# Nanobody substitutions against phosphomevalonate kinase

A tyrosine on a helical face of eukaryotic phosphomevalonate kinase lay at the heart of this site, contacted by both CDR2 and CDR3 of a nanobody binder. All structures and binding outcomes described here were computed, and none was measured.

Target sequence: MTQPKIIFLFSGKRKSGKDFISEKLLSRFPPPCATIIRLSAPLKHEYASQHGLDYTELLTASQYKEQHRHDMIKWGEQVRARDPSYFIIRAVHLAKGESFPVWIVSDMRRRSDLQYFRTNYPNECVTVRVSASPDARVNRGWKFTKGVDDAASECDLDDVCAWDHDIDTSHGDEATTSALIGQLLQRCRDVGVVVT

Starting nanobody: EVQLVESGGGLVQPGGSLTLSCAASGFTFSTYTMAWYRQAPGKKRELVAYIFYDGVTEYMKSVKGRFTISRDNAKNSVYLQMNSLRAEDTAVYYCAAWNLLTLEEYWGQGTLVTVSS

In silico complex, binder last:
Amino acid sequence: MTQPKIIFLFSGKRKSGKDFISEKLLSRFPPPCATIIRLSAPLKHEYASQHGLDYTELLTASQYKEQHRHDMIKWGEQVRARDPSYFIIRAVHLAKGESFPVWIVSDMRRRSDLQYFRTNYPNECVTVRVSASPDARVNRGWKFTKGVDDAASECDLDDVCAWDHDIDTSHGDEATTSALIGQLLQRCRDVGVVVT
Amino acid sequence: EVQLVESGGGLVQPGGSLTLSCAASGFTFSTYTMAWYRQAPGKKRELVAYIFYDGVTEYMKSVKGRFTISRDNAKNSVYLQMNSLRAEDTAVYYCAAWNLLTLEEYWGQGTLVTVSS
């Protein structure tokens, strides 16, 4: 089992640009070097498996998807109440994290997520907060969705003020994004990771 | 009736090895995530290792590389192989079962492991 050399923990609200930045960072690594870990990915997979549902159907918008979405979120919170590390462990496994020295966690949203990584990987974590104004997020297609954007998981990190890197994407400035990517790649070089 | 029965605890010298077993009955073992927890005197119970229903394993940092969790669904049993034991591994070890569909969880009574010269 390979211990990762570096873990990037991205956090930001929906349509903040965190997915764009995390994918852009991923593209700078040779294929066997980095993986994206989506902490939200196991919820749908595990829910479908445990309840005998079609996973593909849960990914699509349908009339009863709204009911399954609510039940799925409630179930996920019950699982996390029992074990806040459960879905994190499953997400790392789904992303084959043990095979990669660089982990890009693209959607950290909870204090328990942050605590898990800091406790288990105290020297490997680099935190990145991605912010955008509400107007910028609306222009990117954000629509406030009750039960999603006001969920505890979407708001839990709002008052954390000590991020290793912090970027405001409101203006879409490529120079600002490129500067951040350069800083993150330097973190990789500092721990001996080869980047392109 | 649901039962989880731990065995294999005992006294062992530092650097030694011990295998814990947990025999399960009264439920559909193969659908449960199994775990070992431990509790040292005066401390809170802490997770040692998981083995998920699909065989994926995870360990607390301090035991990675020294402990191995495994399961045998045909025997309804989960095991913890403990190597390179240290004094801080002294604790009562508990087998636990957790079903994600029903959210049911069960606990064994515990087996004492003492690591001492």

Numbering ran sequentially along each chain, with no antibody scheme applied. In the starting model that tyrosine, target Tyr86, lay against binder Phe52, Trp98 and Leu100. Nearby, target Arg90 and Arg82 formed salt bridges with binder Asp54 and Glu105, respectively. Each round began from the best design so far and was judged against it.

Round 1. L100P improved predicted affinity for the target. In CDR3, Leu100 had packed against target Gln50, Val79 and Tyr86, with a backbone hydrogen bond to Trp75. Proline kept only the Tyr86 contact and that bond, but elsewhere binder Glu58 gained a hydrogen bond to target Tyr116, and binder Lys61 settled against target Pro122. Proline restricts the backbone and may have held the loop in a favorable shape. The substitution was carried forward.

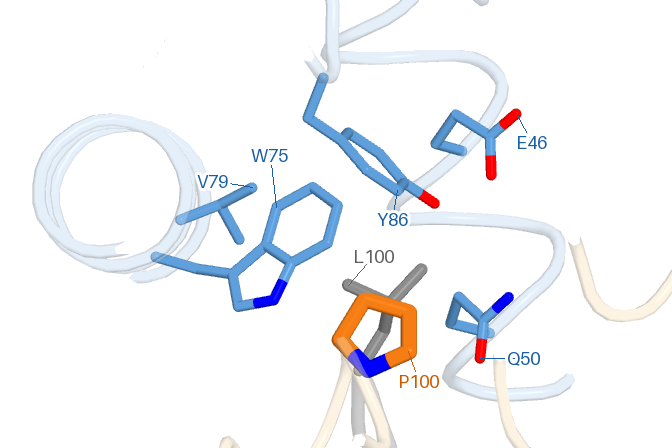
L100P, with the old side chain in gray, the new one in orange, and target Gln50, Trp75, Val79 and Tyr86 in blue. Dashes in these pictures mark polar contacts in a single prediction; a bond that most other predictions lack is treated as absent in the text.

Round 2. For Y53I, the result was a large loss of predicted binding. Tyr53 in CDR2 had hydrogen-bonded to target Glu46 and Gln50, and with isoleucine there the nanobody could not be placed reliably. A short, branched hydrocarbon has nothing to offer those polar partners, which probably contributed.

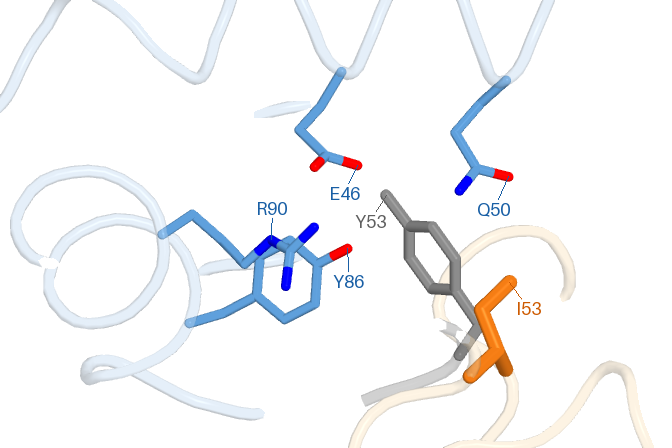
Y53I beside target Glu46, Gln50, Tyr86 and Arg90.

Round 3. Following L101E, computed binding was sharply reduced. Leu101 in CDR3 had rested against target Gln50 and His51, whereas the glutamate variant gave no trustworthy model of the complex. Although both partners are polar, the contact had been one of packing, and stripping water from a carboxylate to put it there may have cost too much.

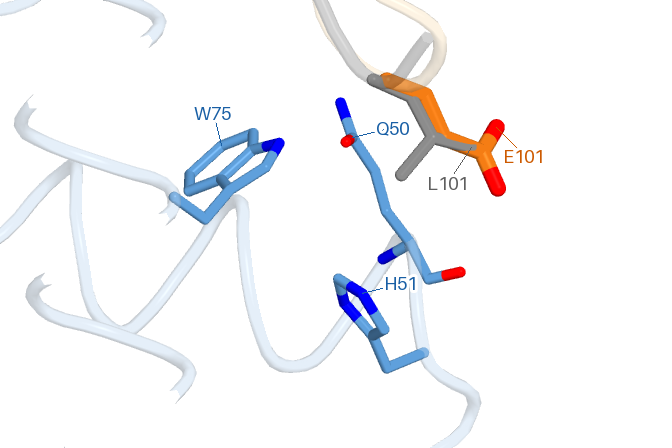
L101E with target Gln50, His51 and Trp75.

Round 4. L101H was predicted to destabilize the complex severely. Leucine's packing against target Gln50 and His51 gave way to an arrangement too uncertain to interpret. Histidine is mostly neutral, so charge alone seemed unlikely to explain the losses at this position. A preference for a nonpolar, aliphatic side chain fitted both results.

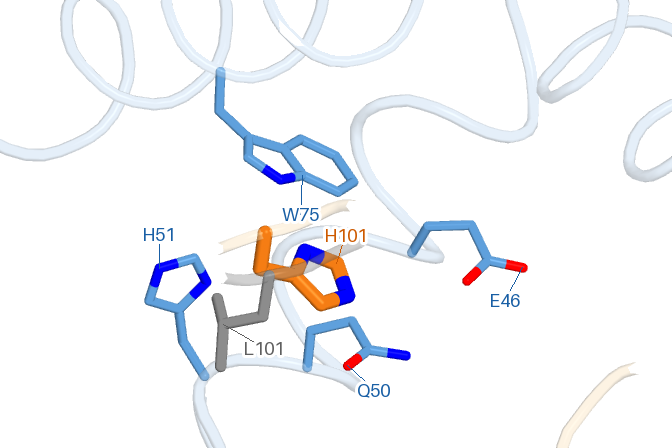
L101H laid onto the earlier design's pose, near target Gln50, His51 and Trp75.

Round 5. L101Q with E105R greatly weakened predicted affinity. These CDR3 substitutions removed the leucine lying against target Gln50 and His51 and the glutamate paired with target Arg82, and no dependable binding mode emerged. Either the polar amide or the reversed charge could have been responsible, and this round could not separate them.

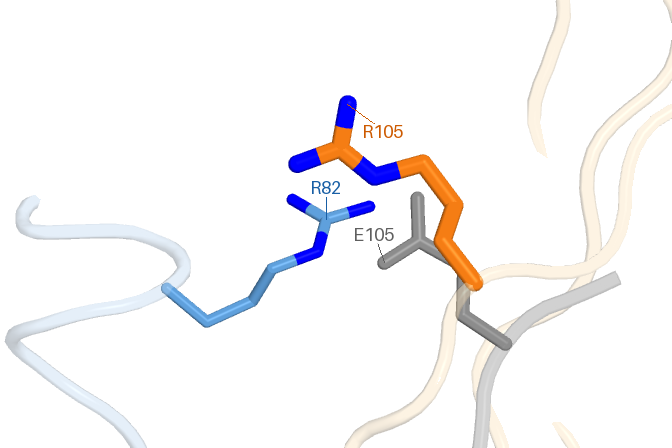
E105R from the paired substitutions, superimposed on the earlier design's pose beside target Arg82.

Round 6. For E105R alone, the result was again a large loss in computed binding. Binder Glu105 had both packed against target Arg82 and formed a salt bridge with it, while the arginine variant had no well-defined position on the target. Setting one positive charge opposite another was the likely problem. This reversal was sufficient for a loss like that of round 5, leaving the effect of L101Q unknown.

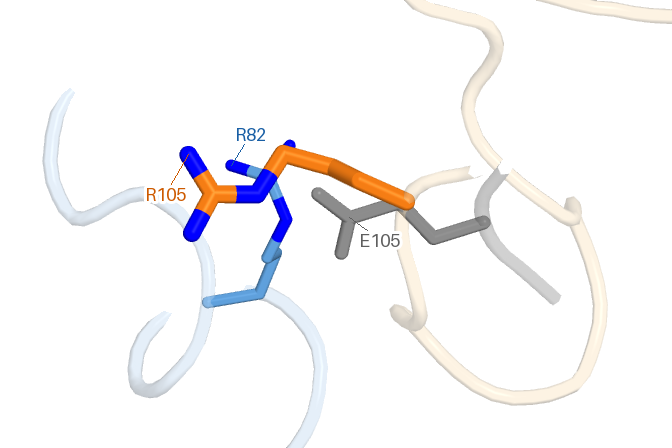
E105R alone, laid onto the earlier design's pose next to target Arg82.

Round 7. Following Y50D, predicted binding fell steeply. Tyr50 in CDR2 had leaned on target Asp83 and hydrogen-bonded to it, and the variant yielded no convincing complex. Aspartate removed the ring, shortened the reach and brought a negative charge toward an acidic partner, any of which could have hurt.

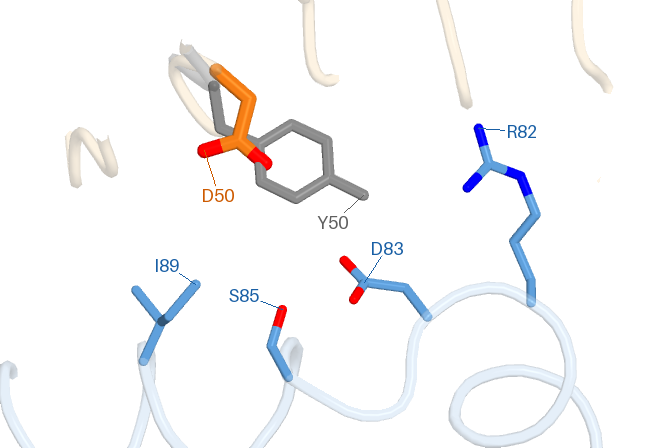
Y50D overlaid on the earlier design's pose, with target Arg82, Asp83, Ser85 and Ile89.

Round 8. Y50F strongly destabilized the modelled complex. Phenylalanine retained the ring that had lain against target Asp83 and lacked only the hydroxyl, yet the nanobody's placement again became uncertain. This pointed to the hydrogen bond with Asp83 as an important part of tyrosine's role, with the ring probably serving to position the donor.

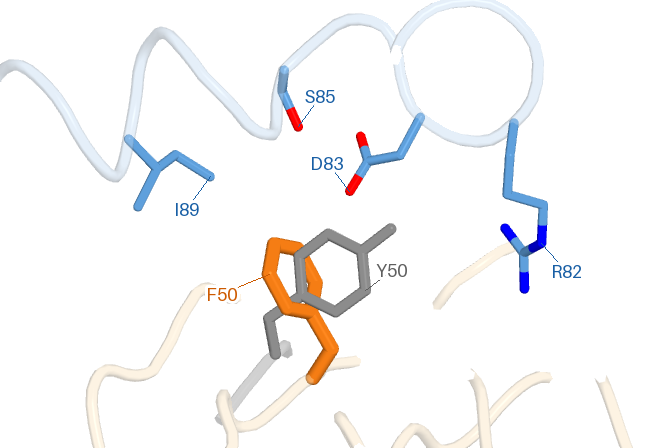
Y50F among target Arg82, Asp83, Ser85 and Ile89.

Round 9. D54T weakened predicted affinity by a wide margin. Asp54 in CDR2 had formed a salt bridge with target Arg90, and no reliable contacts could be read for threonine. The replacement was still small and polar but carried no charge, suggesting that polarity alone was not enough opposite this arginine.

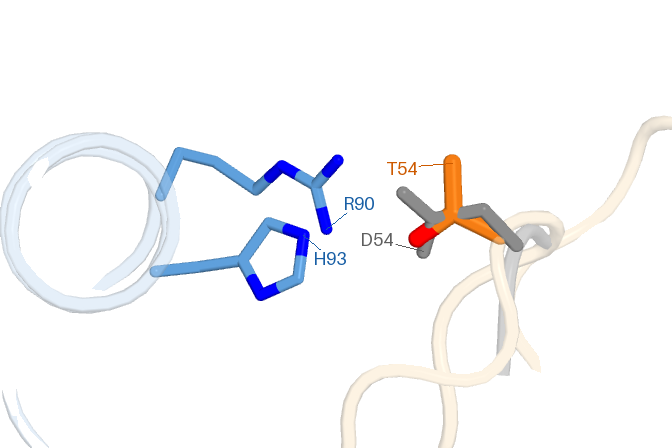
D54T placed on the earlier design's pose, near target Arg90 and His93.

Round 10. For D54Y with E58L, computed binding fell far below that of the best design so far. Tyrosine removed the charge facing target Arg90, while leucine replaced a CDR2 glutamate that had touched target Ile89 and hydrogen-bonded to Tyr116. The resulting complex was poorly defined. Round 9 made the missing salt bridge a plausible cause, though neither substitution was isolated here.

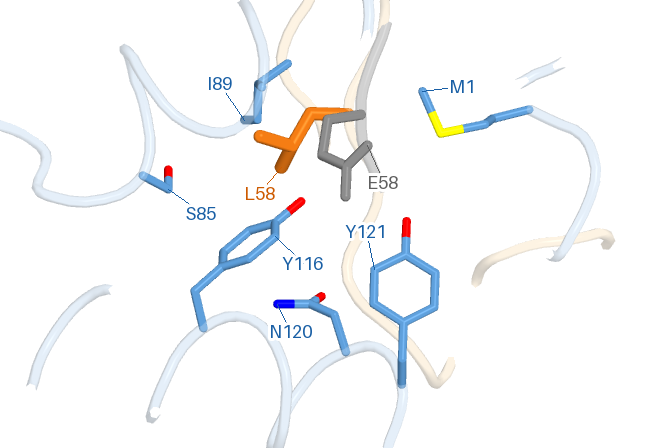
E58L laid onto the earlier design's pose, with target Ser85, Ile89, Tyr116 and Asn120.

Round 11. Following F52H, predicted binding was greatly reduced. Phe52 in CDR2 had nestled among target Tyr86, Ile89 and Arg90, and the histidine variant could not be positioned with any certainty. An aromatic ring, a branched hydrocarbon and an arginine's aliphatic stem can make a largely nonpolar surface, which probably suited phenylalanine better than the smaller, more polar imidazole.

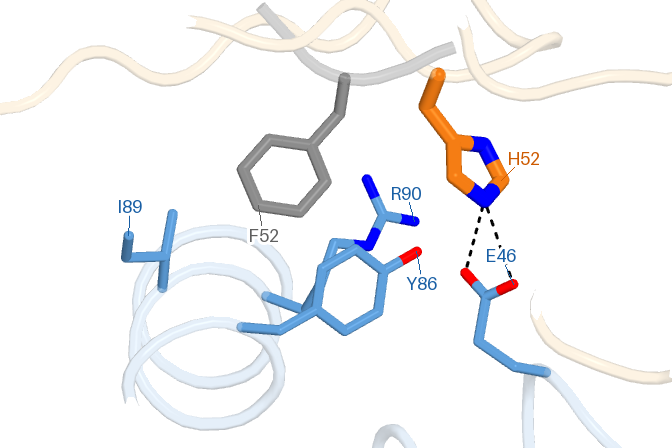
F52H with target Glu46, Tyr86, Ile89 and Arg90.

Round 12. Y53N destabilized the predicted complex. Tyrosine's hydrogen bonds to target Glu46 and Gln50 disappeared, and asparagine found no consistent partner. Binder Leu101 also traded its contact with target His51 for one with Trp75. Asparagine can form hydrogen bonds but was probably too short, so the position appeared to need reach as well as a polar tip. The contacts did not explain why isoleucine had cost more.

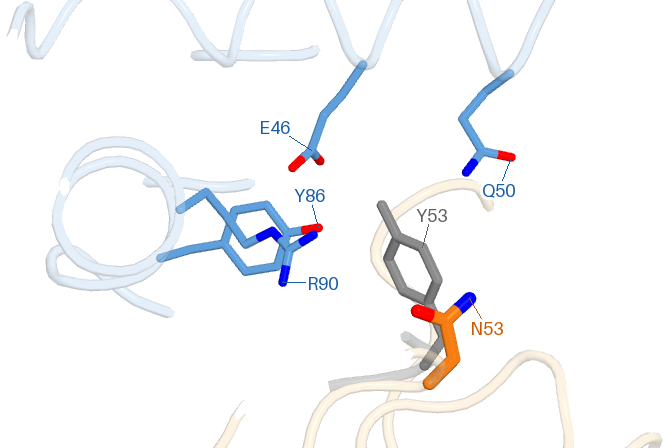
Y53N near target Glu46, Gln50, Tyr86 and Arg90.

Round 13. E58L with E105D weakened predicted affinity. Binder Leu58 still packed against target Ile89 but lost glutamate's hydrogen bond to Tyr116 and made no other contact with that ring. Binder Asp105 preserved both the packing and the salt bridge at target Arg82. Losing touch with Tyr116 was the visible change, although the shorter acid might also have paired less comfortably, and the two effects could not be separated.

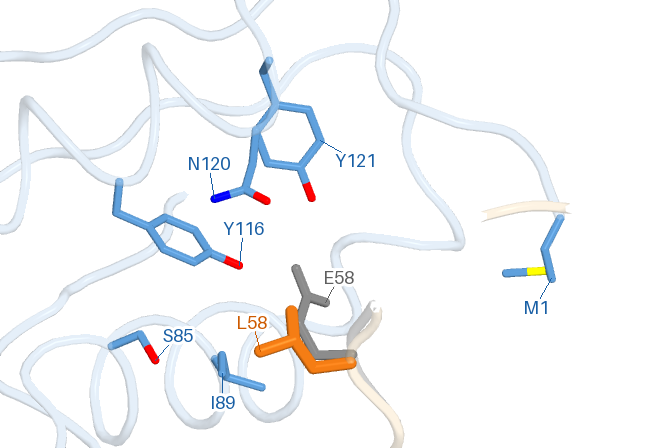
E58L beside target Ser85, Ile89, Tyr116 and Asn120.

Round 14. For D54E, the result was a large predicted loss of binding. Glutamate kept the charge with which binder Asp54 had engaged target Arg90, yet it produced no credible binding geometry. Taken with D54T, this suggested that the position needed both the negative charge and aspartate's short reach, with little tolerance for an extra methylene.

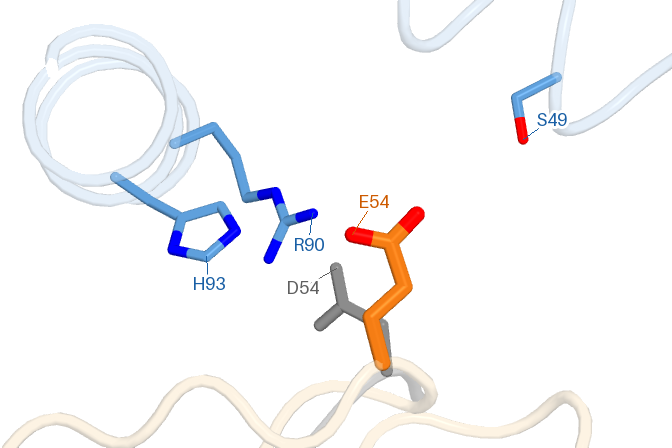
D54E superimposed on the earlier design's pose, with target Ser49, Arg90 and His93.

Round 15. Following D54L and W98M together, computed binding dropped sharply. Leucine removed the acid facing target Arg90, and methionine replaced a CDR3 indole that had spread across target Val79, Arg82, Asp83 and Tyr86. The new model was too uncertain to show contacts. A flexible chain might cover that surface poorly, but other replacements of Asp54 had been very damaging alone, so the importance of Trp98 remained unresolved.

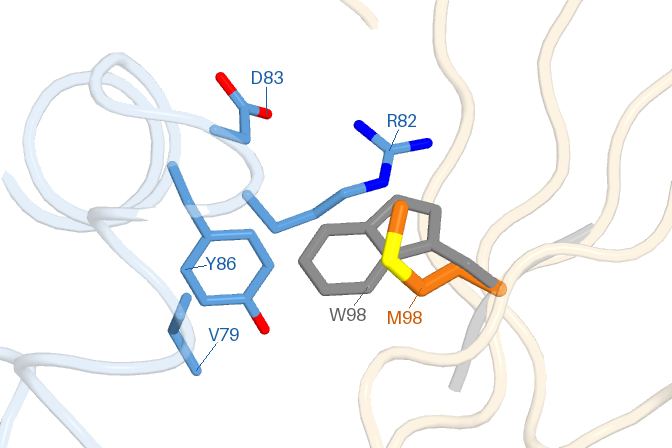
W98M overlaid on the earlier design's pose, among target Val79, Arg82, Asp83 and Tyr86.

Round 16. T33Q with L103F stabilized the modelled complex. In CDR1, Thr33 had made no lasting contact, and glutamine only grazed target Asp83 and Tyr86. In CDR3, Phe103 retained leucine's packing against target Gln78 and Val79 and extended it to Trp75. Added aromatic packing was an attractive explanation, but neither substitution was tried alone. Both joined L100P in the best design so far.

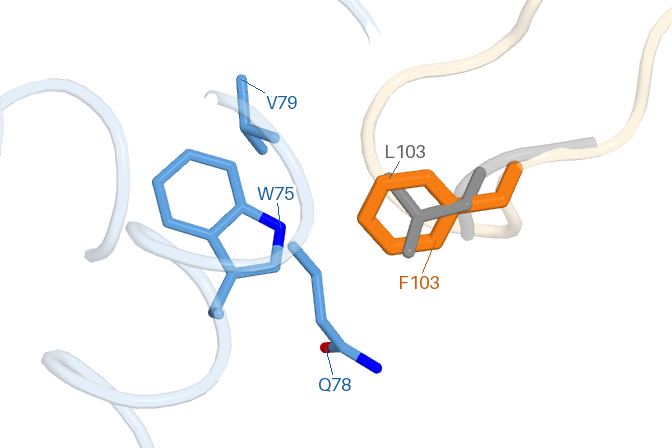
L103F with target Trp75, Gln78 and Val79.

Round 17. E58F improved predicted affinity. Binder Phe58 kept the contact with target Ile89 and packed against Tyr116, where glutamate had made a hydrogen bond. Binder Lys61 meanwhile lost its contact with target Pro122. The ring seemed to suit this nonpolar patch by spanning Ile89 and Tyr116, whereas leucine in round 13 had reached only Ile89. The substitution was carried forward.

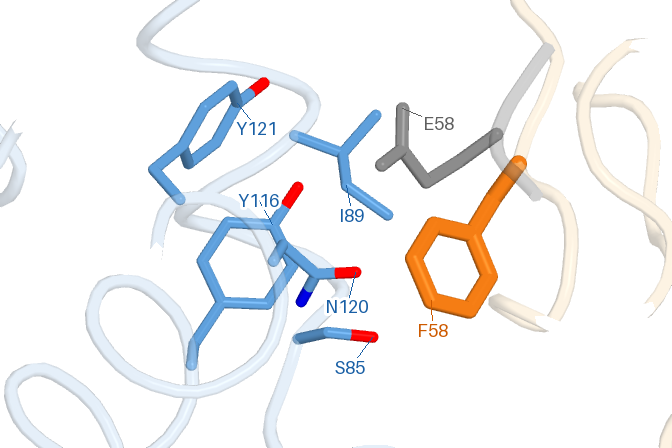
E58F near target Ser85, Ile89, Tyr116 and Asn120.

Round 18. For F52N, predicted binding was far poorer than for the best design so far. Asparagine still touched target Tyr86 and even hydrogen-bonded to it, but gave up phenylalanine's packing against Ile89 and Arg90. Binder Tyr50 lost its hydrogen bonds to target Asp83 and Ser85, and binder Phe58 parted from target Tyr116, although binder Tyr53 gained packing and a hydrogen bond at target Gln50. Together with F52H, this suggested that a full nonpolar ring here helped seat the surrounding loop.

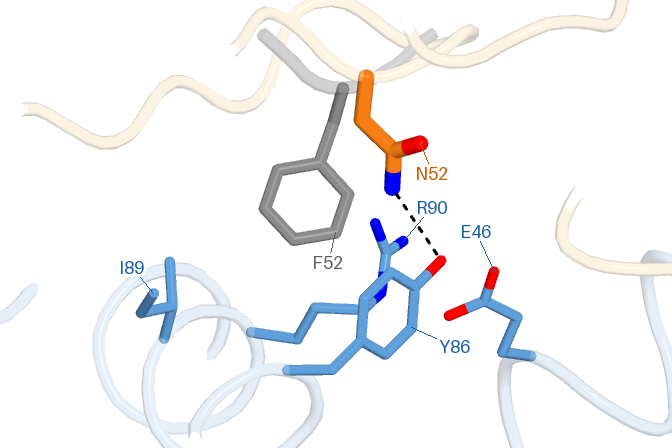
F52N beside target Glu46, Tyr86, Ile89 and Arg90.

The best design overall came from round 17 and carried T33Q, E58F, L100P and L103F. It ranked far above the start in predicted binding, though its interface was modelled with only moderate confidence.

Final nanobody: EVQLVESGGGLVQPGGSLTLSCAASGFTFSTYQMAWYRQAPGKKRELVAYIFYDGVTFYMKSVKGRFTISRDNAKNSVYLQMNSLRAEDTAVYYCAAWNPLTFEEYWGQGTLVTVSS

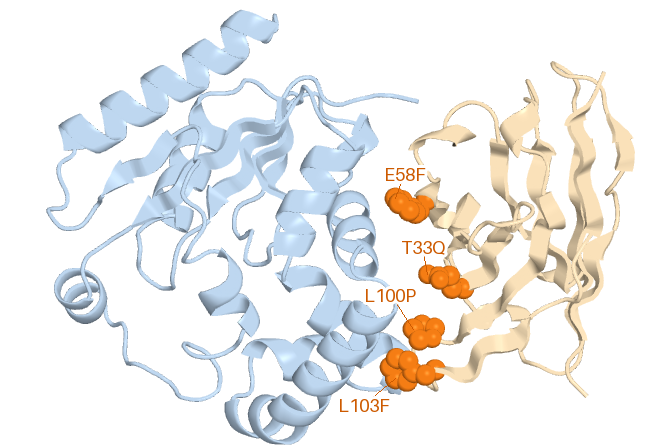
The whole final complex, with the target in pale blue, the binder in pale orange and the side chains that differ from the start as orange spheres.

In the binder's CDR2, the predictions favored closely matched chemistry: a nonpolar ring at position 52 against target Tyr86, Ile89 and Arg90, and a short acid at 54 for Arg90. They favored tyrosines at 50 and 53, long enough to hydrogen-bond with target Asp83 and Glu46, respectively. At 58 they preferred phenylalanine, lying across target Ile89 and Tyr116.

In CDR3, they favored proline at 100, with its backbone bond to target Trp75, leucine at 101 against target His51, and an acid at 105 for target Arg82. Binder Phe103, beside target Trp75, Gln78 and Val79, was supported only in combination with binder Gln33. Binder Trp98 covered target Arg82 and Tyr86 but was never varied alone.

The predictions disfavored polar replacements at binder positions 52 and 101, like charges facing target Arg82 or Asp83, and side chains too short to reach their polar partners. Even the conservative Y50F and D54E carried large computed penalties, so the favored design preserved those polar pairings while extending aromatic packing on either side of them.